Client: The target is a DUF2922 domain-containing protein: MPTTKTLRLTFVTSDNKKASINVPEAAGDLEEVQVRDAMDKIANANVFERKGVDLYTKAQSAQYIERTTTSVFNDSKSM

The starting nanobody, numbered sequentially along its chain, is: QVQLQESGGGLVQPGGSLRLSCAASGTFYNNLFMGWYRQAPGKERELVASILLFENTNYAESVEGRFTISRDNVKNTLYLQMNSLKPEDTAMYYCRDQISESWGQGTQVTVSS

Co-folded model of the target and the binder:
């Protein structure tokens, strides 16, 4: 069954809301310290904003997301 | 270890265009946070543009409106489209993985009449 693995990085915005980055096909065994380091570098750069709100001011959480697709039927031609 | 290789530099007339490419290899975050820097003779290396994933971009004031950073995740390649080039844009251009802090070897851009 096909499975995709995404790493979702969630930050606190400058107006105290959440902003997330979904990293497709991330390495599956990243340790907390590696993920925190990457998020801290994104936050310390502090160069990304939308409509006056800095999006990635502080790391809040990170999680792997896996989606499994199970086919119920498939009418594609078999050649 | 992330490895980066720039290409696409060259000699161009003022008002011209170039597209720089940075081929990236690495297993960490698919090069999630990337930047283009440049260094002119006698000056410090400066950030020109940065991109987080595909769409969150930032530009130095001196190039805003003229340069566009982008990436192709399938090819794992970072681009810098440089339009309306000026002699002041003459520099060695480097790509950098902002997470691993790895640098490429650089590609020379020279803008002269």
């Amino acid at each position: 069954m096909p499975t995709t693995k995404t790493l979702r990085l969630t930050f606190v915005t400058s107006d105290n809301k959440k902003a997330s980055i979904n990293v497709p096909e991330a390495a599956g065994d990243l340790e907390e310290v590696q993920v925190r380091d990457a998020m801290d570098k994104i936050a310390n750069a502090n160069v990304f904003e939308r409509k006056g709100v800095d999006l990635y001011t502080k790391a809040q959480s990170a999680q792997y997301i896996e989606r499994t697709t199970t086919s119920v039927f498939n009418d594609s031609k078999s050649m | 270890q992330v490895q980066l290789q720039e290409s696409g530099g060259g000699l161009v007339q003022p008002g011209g265009s170039l597209r720089l490419s940075c081929a990236a290899s690495g297993t960490f975050y698919n090069n999630l946070f990337m930047g283009w820097y440049r260094q002119a003779p006698g000056k410090e290396r400066e950030l020109v543009a940065s991109i987080l994933l595909f769409e969150n971009t930032n530009y130095a004031e001196s190039v805003e409106g003229r340069f566009t950073i982008s990436r192709d995740n399938v090819k794992n390649t970072l681009y810098l489209q440089m339009n309306s080039l000026k002699p002041e844009d003459t520099a060695m251009y480097y790509c950098r993985d902002q997470i691993s802090e790895s640098w490429g070897q650089g590609t020379q851009v020279t803008v002269s009449s």

Consultant: All the structures and binding effects we discuss are predicted by computer, not measured experimentally.

Client: What happens with F28N, Y29W and N30P in CDR1?

Consultant: Binder Phe28 and Tyr29 rest against target Leu30, while Asn30 grazes target Pro24. Tyr29 also contacts the target's Ala38 and hydrogen-bonds to its backbone at Gln34 and Val35. The predicted effect is strongly negative, with no reliable binding pose. Losing an aromatic ring or stiffening the loop with proline could be responsible.

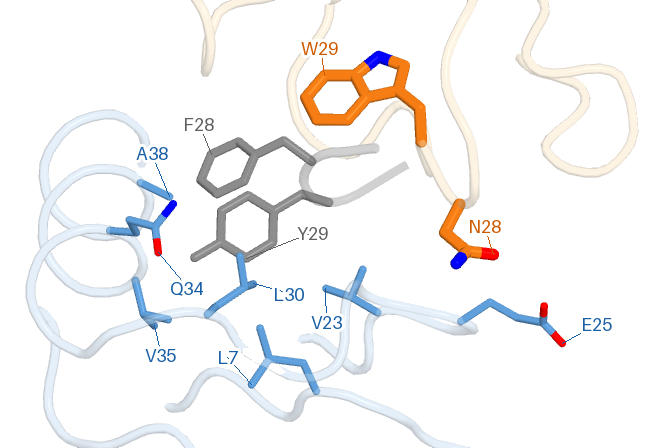
Y29W and F28N, overlaid on the starting pose near target Leu30 and Ala38, with old side chains gray, new ones orange and target residues blue. Here and below, any dashes link polar atoms that lie close in one sampled model; a bond that most other predictions lack is treated as absent in the text.

Client: What about Y29W with L53V and Q98F?

Consultant: Besides changing Tyr29, this replaces CDR2's Leu53, which lies against target Ile21, and CDR3's Gln98, which brushes target Lys41. The predicted effect is positive, making this variant the parent, the design that further substitutions build on. Trp29 gives up the hydrogen bonds but spans target Leu7, Val23, Leu30 and Ala38. Val53 and Phe98 make only light contact, so the larger ring covering a hydrophobic patch is a plausible, though unisolated, cause.

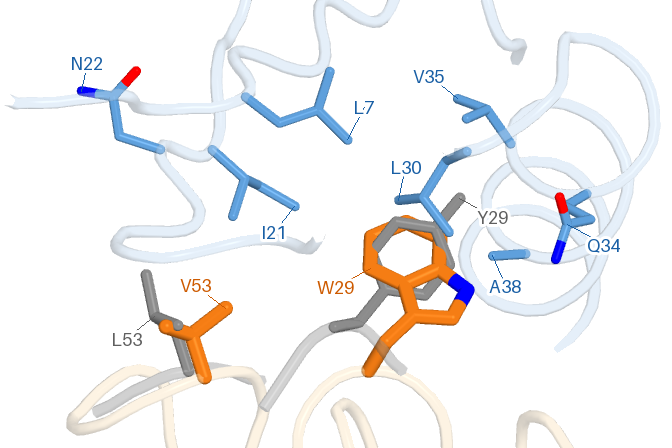
Y29W and L53V near target Leu7, Ile21, Leu30 and Ala38.

Client: And L32I alone?

Consultant: Leu32 in CDR1 sits against target Val23. The predicted effect is essentially neutral, so the parent stays. Ile32 only skims target Val23 and Ile42, suggesting that the exact fit matters little between these similar side chains.

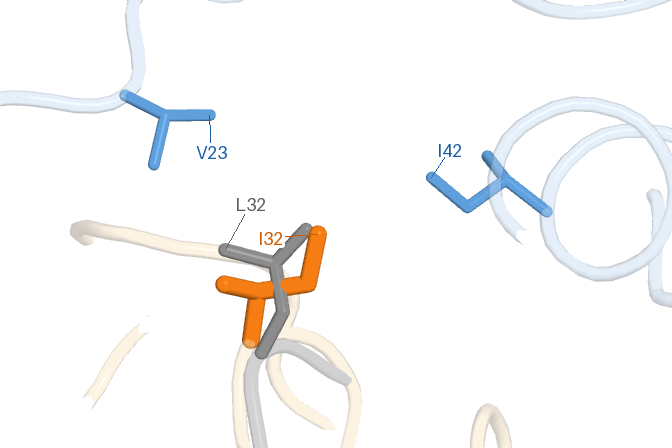
L32I beside target Val23 and Ile42.

Client: How does F33I fare?

Consultant: Phe33 in CDR1 contacts target Ile42, Ala45, Val47 and Phe48. Here the predicted effect is sharply negative, and no dependable complex emerges. Isoleucine is hydrophobic too, so its branched shape may be the problem.

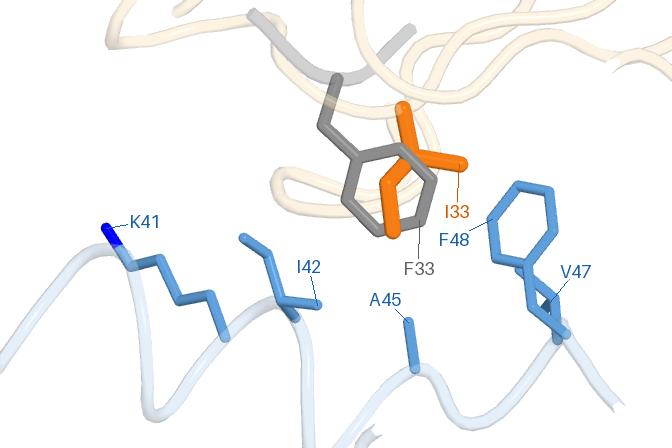
F33I among target Ile42, Ala45, Val47 and Phe48.

Client: What do L32A, T57V and I99E do?

Consultant: Leu32 meets target Val23, and Thr57 in CDR2 grazes target Phe48. Ile99 in CDR3 contacts target Ala38, and its backbone hydrogen-bonds to target Lys41. The variant has a large negative predicted effect and cannot be placed reliably. Putting a charge against a nonpolar part of the helix may be costly, as may shortening Leu32.

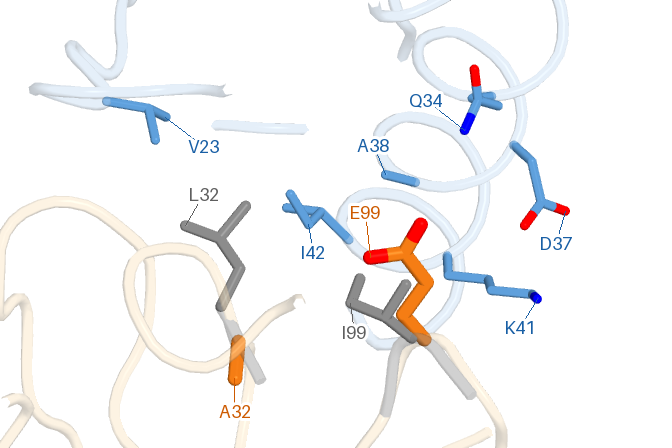
I99E and L32A, overlaid on the parent's pose near target Val23, Ala38 and Lys41.

Client: And F33V, F98S and I99W?

Consultant: Phe33 covers the target's patch around Ile42 and Phe48, Phe98 brushes its Lys41, and Ile99 meets its Ala38 and Lys41. The predicted effect is strongly negative, leaving the pose uncertain. Valine branches like the isoleucine tried at 33, and tryptophan could crowd the helix, but their contributions cannot be separated.

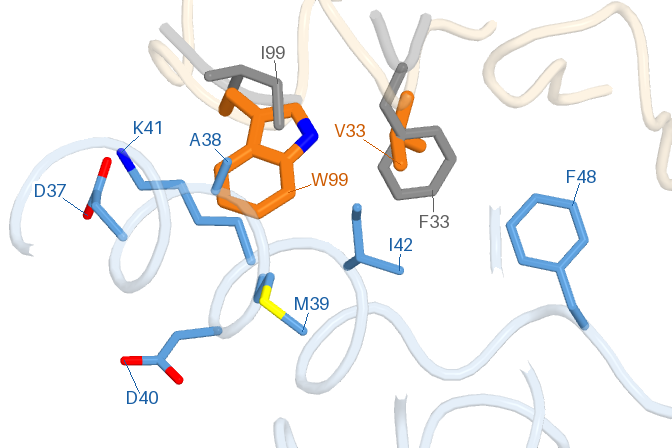
I99W and F33V, overlaid on the parent's pose near target Ala38, Ile42 and Phe48.

Client: What about S50R, L52M and N58R in CDR2?

Consultant: Ser50 lightly contacts target Val47 and Phe48, and Asn58 lies against both. Leu52 nestles among target Ile21, Ile42, Phe48 and Tyr56. Together they have a markedly negative predicted effect, with no credible pose. Two long, charged arginines probably suit this hydrophobic surface poorly, and methionine may fit less snugly than leucine.

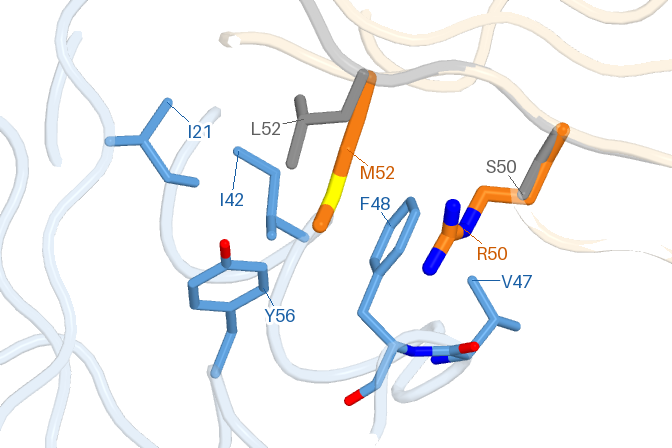
L52M and S50R, overlaid on the parent's pose near target Ile21, Val47, Phe48 and Tyr56.

Client: How do W29Y, L32V and T57R compare with the parent?

Consultant: Trp29 spans the target's patch from Leu7 to Ala38, Leu32 meets its Val23, and Thr57 skims its Phe48. The predicted effect is negative. Tyr29 retains only target Leu30, while Val32 and Arg57 make glancing contacts. Reduced hydrophobic coverage by CDR1 is a likely explanation.

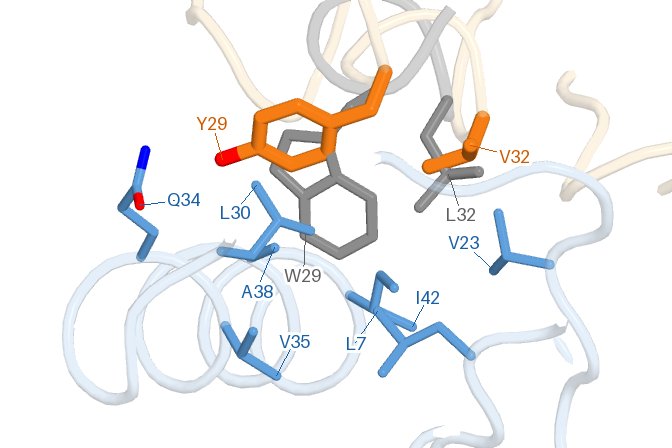
W29Y and L32V near target Leu7, Val23, Leu30 and Ala38.

Client: And W29Y with N56S and N58H?

Consultant: Along with Trp29, this changes Asn56, which contacts target Phe48 and hydrogen-bonds to target Tyr56, and Asn58, which meets target Val47 and Phe48. Again the predicted effect is negative. Ser56 and His58 preserve those contacts, and His58 adds a hydrogen bond to the target backbone. Tyr29 bonds to target Gln34's backbone but misses Leu7 and Val23. Both reversions thus suggest that tryptophan's reach matters, although neither isolates it.

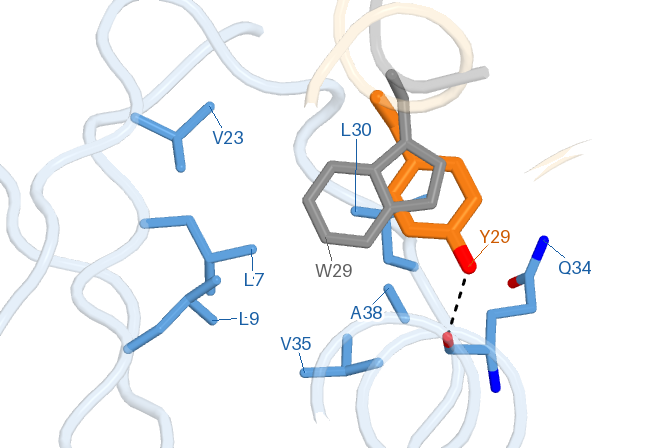
W29Y near target Leu7, Val23, Leu30 and Gln34.

Client: What does F33A do?

Consultant: It removes the ring lying against target Ile42, Ala45, Val47 and Phe48. The predicted effect is positive, and this becomes the parent. Ala33 keeps only Phe48, but binder Ser50 now sits against target Val47 and Phe48 and hydrogen-bonds to Val47's backbone. Alanine apparently leaves room for that loop to settle closer, which branched isoleucine and valine may not allow.

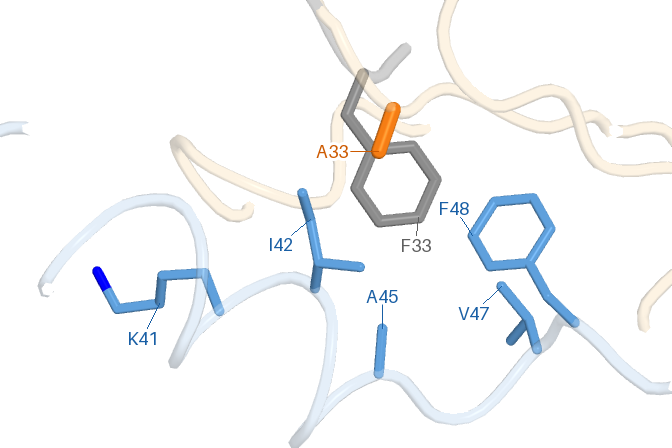
F33A beside target Ile42, Ala45, Val47 and Phe48.

Client: What about L52A, V53L and I99F?

Consultant: Leu52 sits in the target's cluster of Ile21, Ile42, Phe48 and Tyr56. Val53 now meets target Ile21, and Ile99 lies along target Ala38, Lys41 and Ile42. The predicted effect is heavily negative, without a trustworthy pose. Alanine could leave a cavity at 52, while phenylalanine may fit the helix poorly.

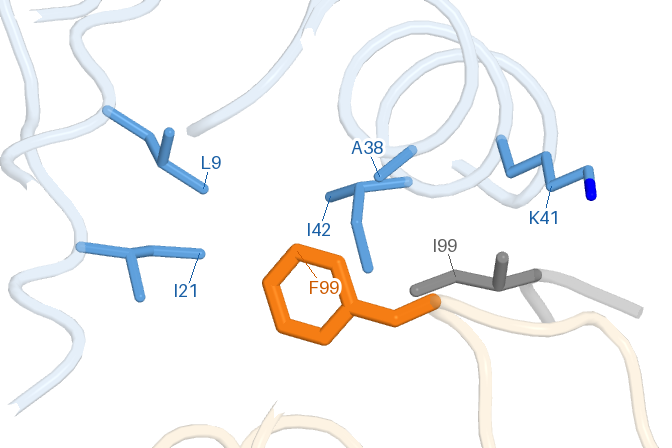
I99F near target Ala38, Lys41 and Ile42.

Client: And I51N, V53G and F54Y in CDR2?

Consultant: Val53 rests against target Ile21, while Ile51 and Phe54 only brush target Phe48 and Pro24, respectively. The predicted effect is about neutral, so the parent is kept. Asn51 and Tyr54 remain peripheral, and Gly53 makes no lasting contact. Binder Glu55 takes over at target Ile21 and hydrogen-bonds to target Asn22's backbone, perhaps offsetting the losses.

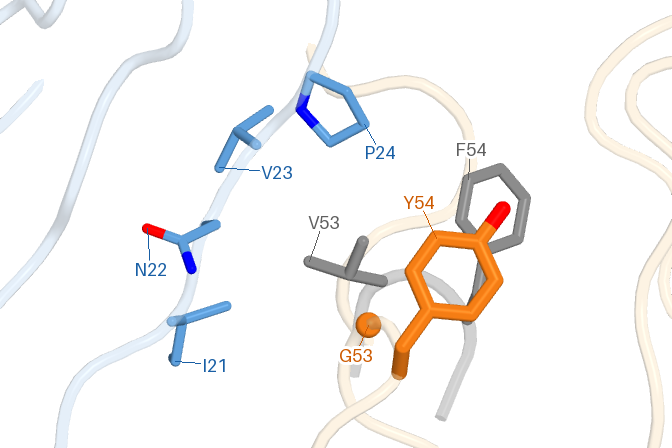
V53G and F54Y beside target Ile21, Asn22, Val23 and Pro24.

Client: How do I51R, N58F and I99G fare?

Consultant: Ile51 skims target Phe48. Asn58 now contacts target Phe48 and Glu49, hydrogen-bonding to the latter's backbone, and Ile99 lines the target helix. This variant's predicted effect is strongly negative, and its placement is unresolved. Glycine removes a hydrophobic side chain and phenylalanine cannot make asparagine's side-chain hydrogen bonds, so either could contribute.

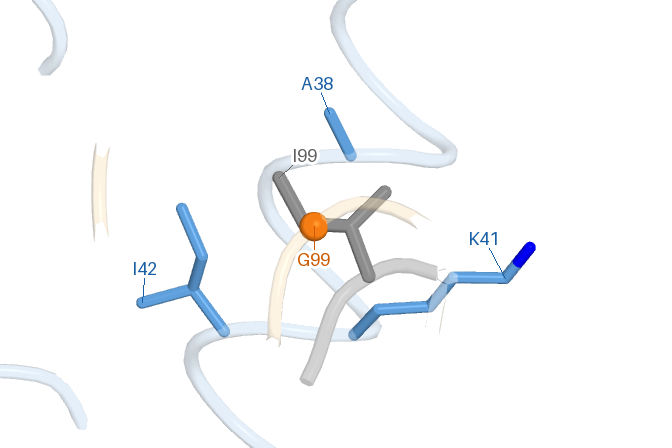
I99G beside target Ala38, Lys41 and Ile42.

Client: What about F98V alone?

Consultant: In this parent, Phe98 rests against target Ala45 and Val47. The substitution has a negative predicted effect. Val98 reaches only Ala45, and binder Leu52 loses target Ile42. The ring's length seems useful for bridging the target's helix and adjoining loop.

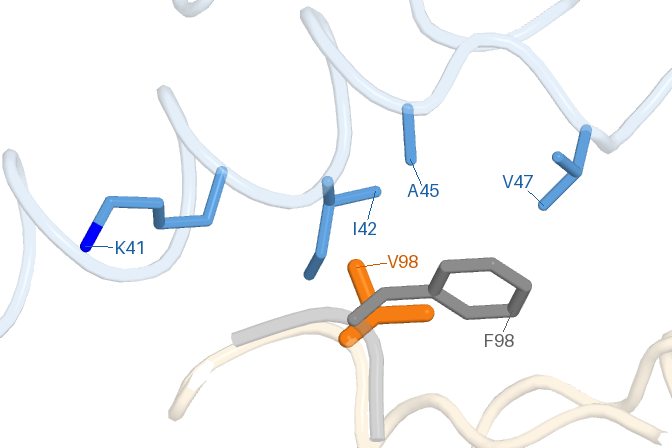
F98V near target Ala45 and Val47.

Client: And A33L, S50V and T57D?

Consultant: Ala33 meets target Phe48, Ser50 contacts target Val47 and Phe48 with a hydrogen bond to Val47's backbone, and Thr57 grazes target Arg50. The predicted effect is strongly negative, even though Leu33 adds target Ile42 and Val47. Val50 keeps the nonpolar contacts but loses the hydrogen bond, and Asp57 stays peripheral. That lost bond, or renewed bulk at 33, could explain the decline.

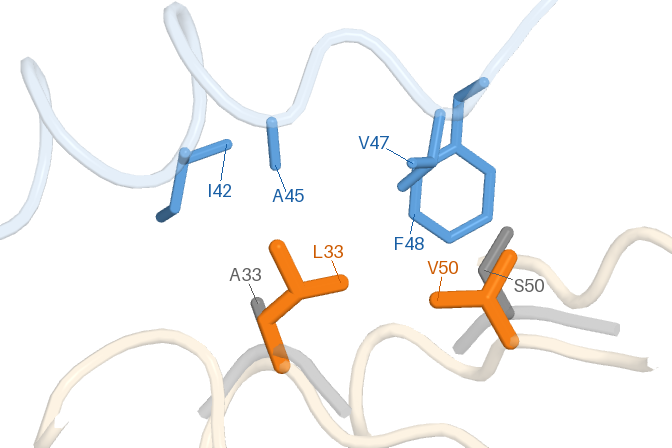
A33L and S50V near target Ile42, Val47 and Phe48.

Client: What do N31L, L32I and F54T do?

Consultant: Asn31 in CDR1 has no persistent target contact, Leu32 meets target Val23, and Phe54 brushes target Pro24. The predicted effect is positive, and all three are kept. Leu31 remains off the interface, Ile32 holds Val23, and Thr54 skims target Asn22. Binder Asn58 gains a hydrogen bond to target Val47's backbone, but other contacts disappear, so the interface offers no clear explanation.

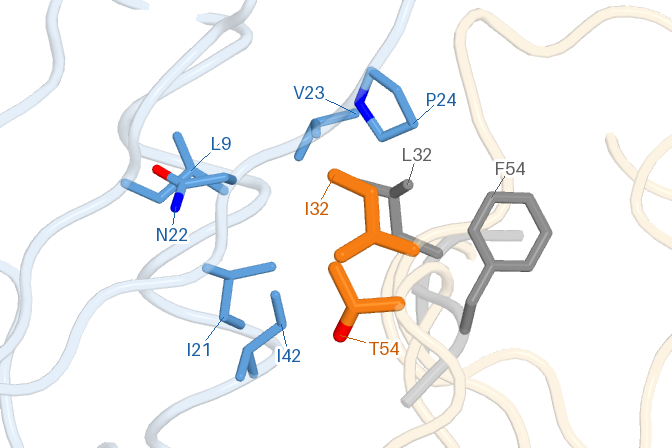
L32I and F54T near target Asn22, Val23 and Pro24.

Client: Which design is best overall?

Consultant: That last variant, carrying Y29W, N31L, L32I, F33A, L53V, F54T and Q98F. It is predicted to be far better than the starting design, with a confidently modelled interface.

Its sequence is: QVQLQESGGGLVQPGGSLRLSCAASGTFWNLIAMGWYRQAPGKERELVASILVTENTNYAESVEGRFTISRDNVKNTLYLQMNSLKPEDTAMYYCRDFISESWGQGTQVTVSS

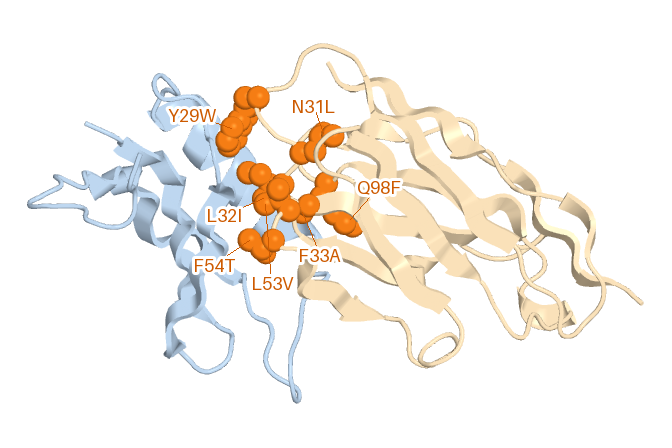
The final complex, with the target pale blue, the binder pale orange and side chains that differ from the start as orange spheres.

Client: What does this target want from a binder?

Consultant: The predictions favor hydrophobic side chains of well-matched size. Binder Trp29 covers target Leu7, Leu30 and Ala38, while leucine or isoleucine at 32 meets target Val23. Binder Leu52 fits among target Ile21, Phe48 and Tyr56, Phe98 bridges target Ala45 and Val47, and Ile99 lies against target Ala38 and Ile42.

Around the target's Val47 and Phe48, they favor compact residues: alanine at binder position 33, with Ser50 and Asn58 hydrogen-bonding to the target backbone. Binder positions 51, 53 and 54 appear more tolerant.

They disfavor isoleucine at 33 and valine at 98, each tried alone. The evidence from combined substitutions is less certain, but argues against valine or leucine at 33, tyrosine at 29, arginine at 50 or 58, and replacing Leu52, Ser50 or Ile99.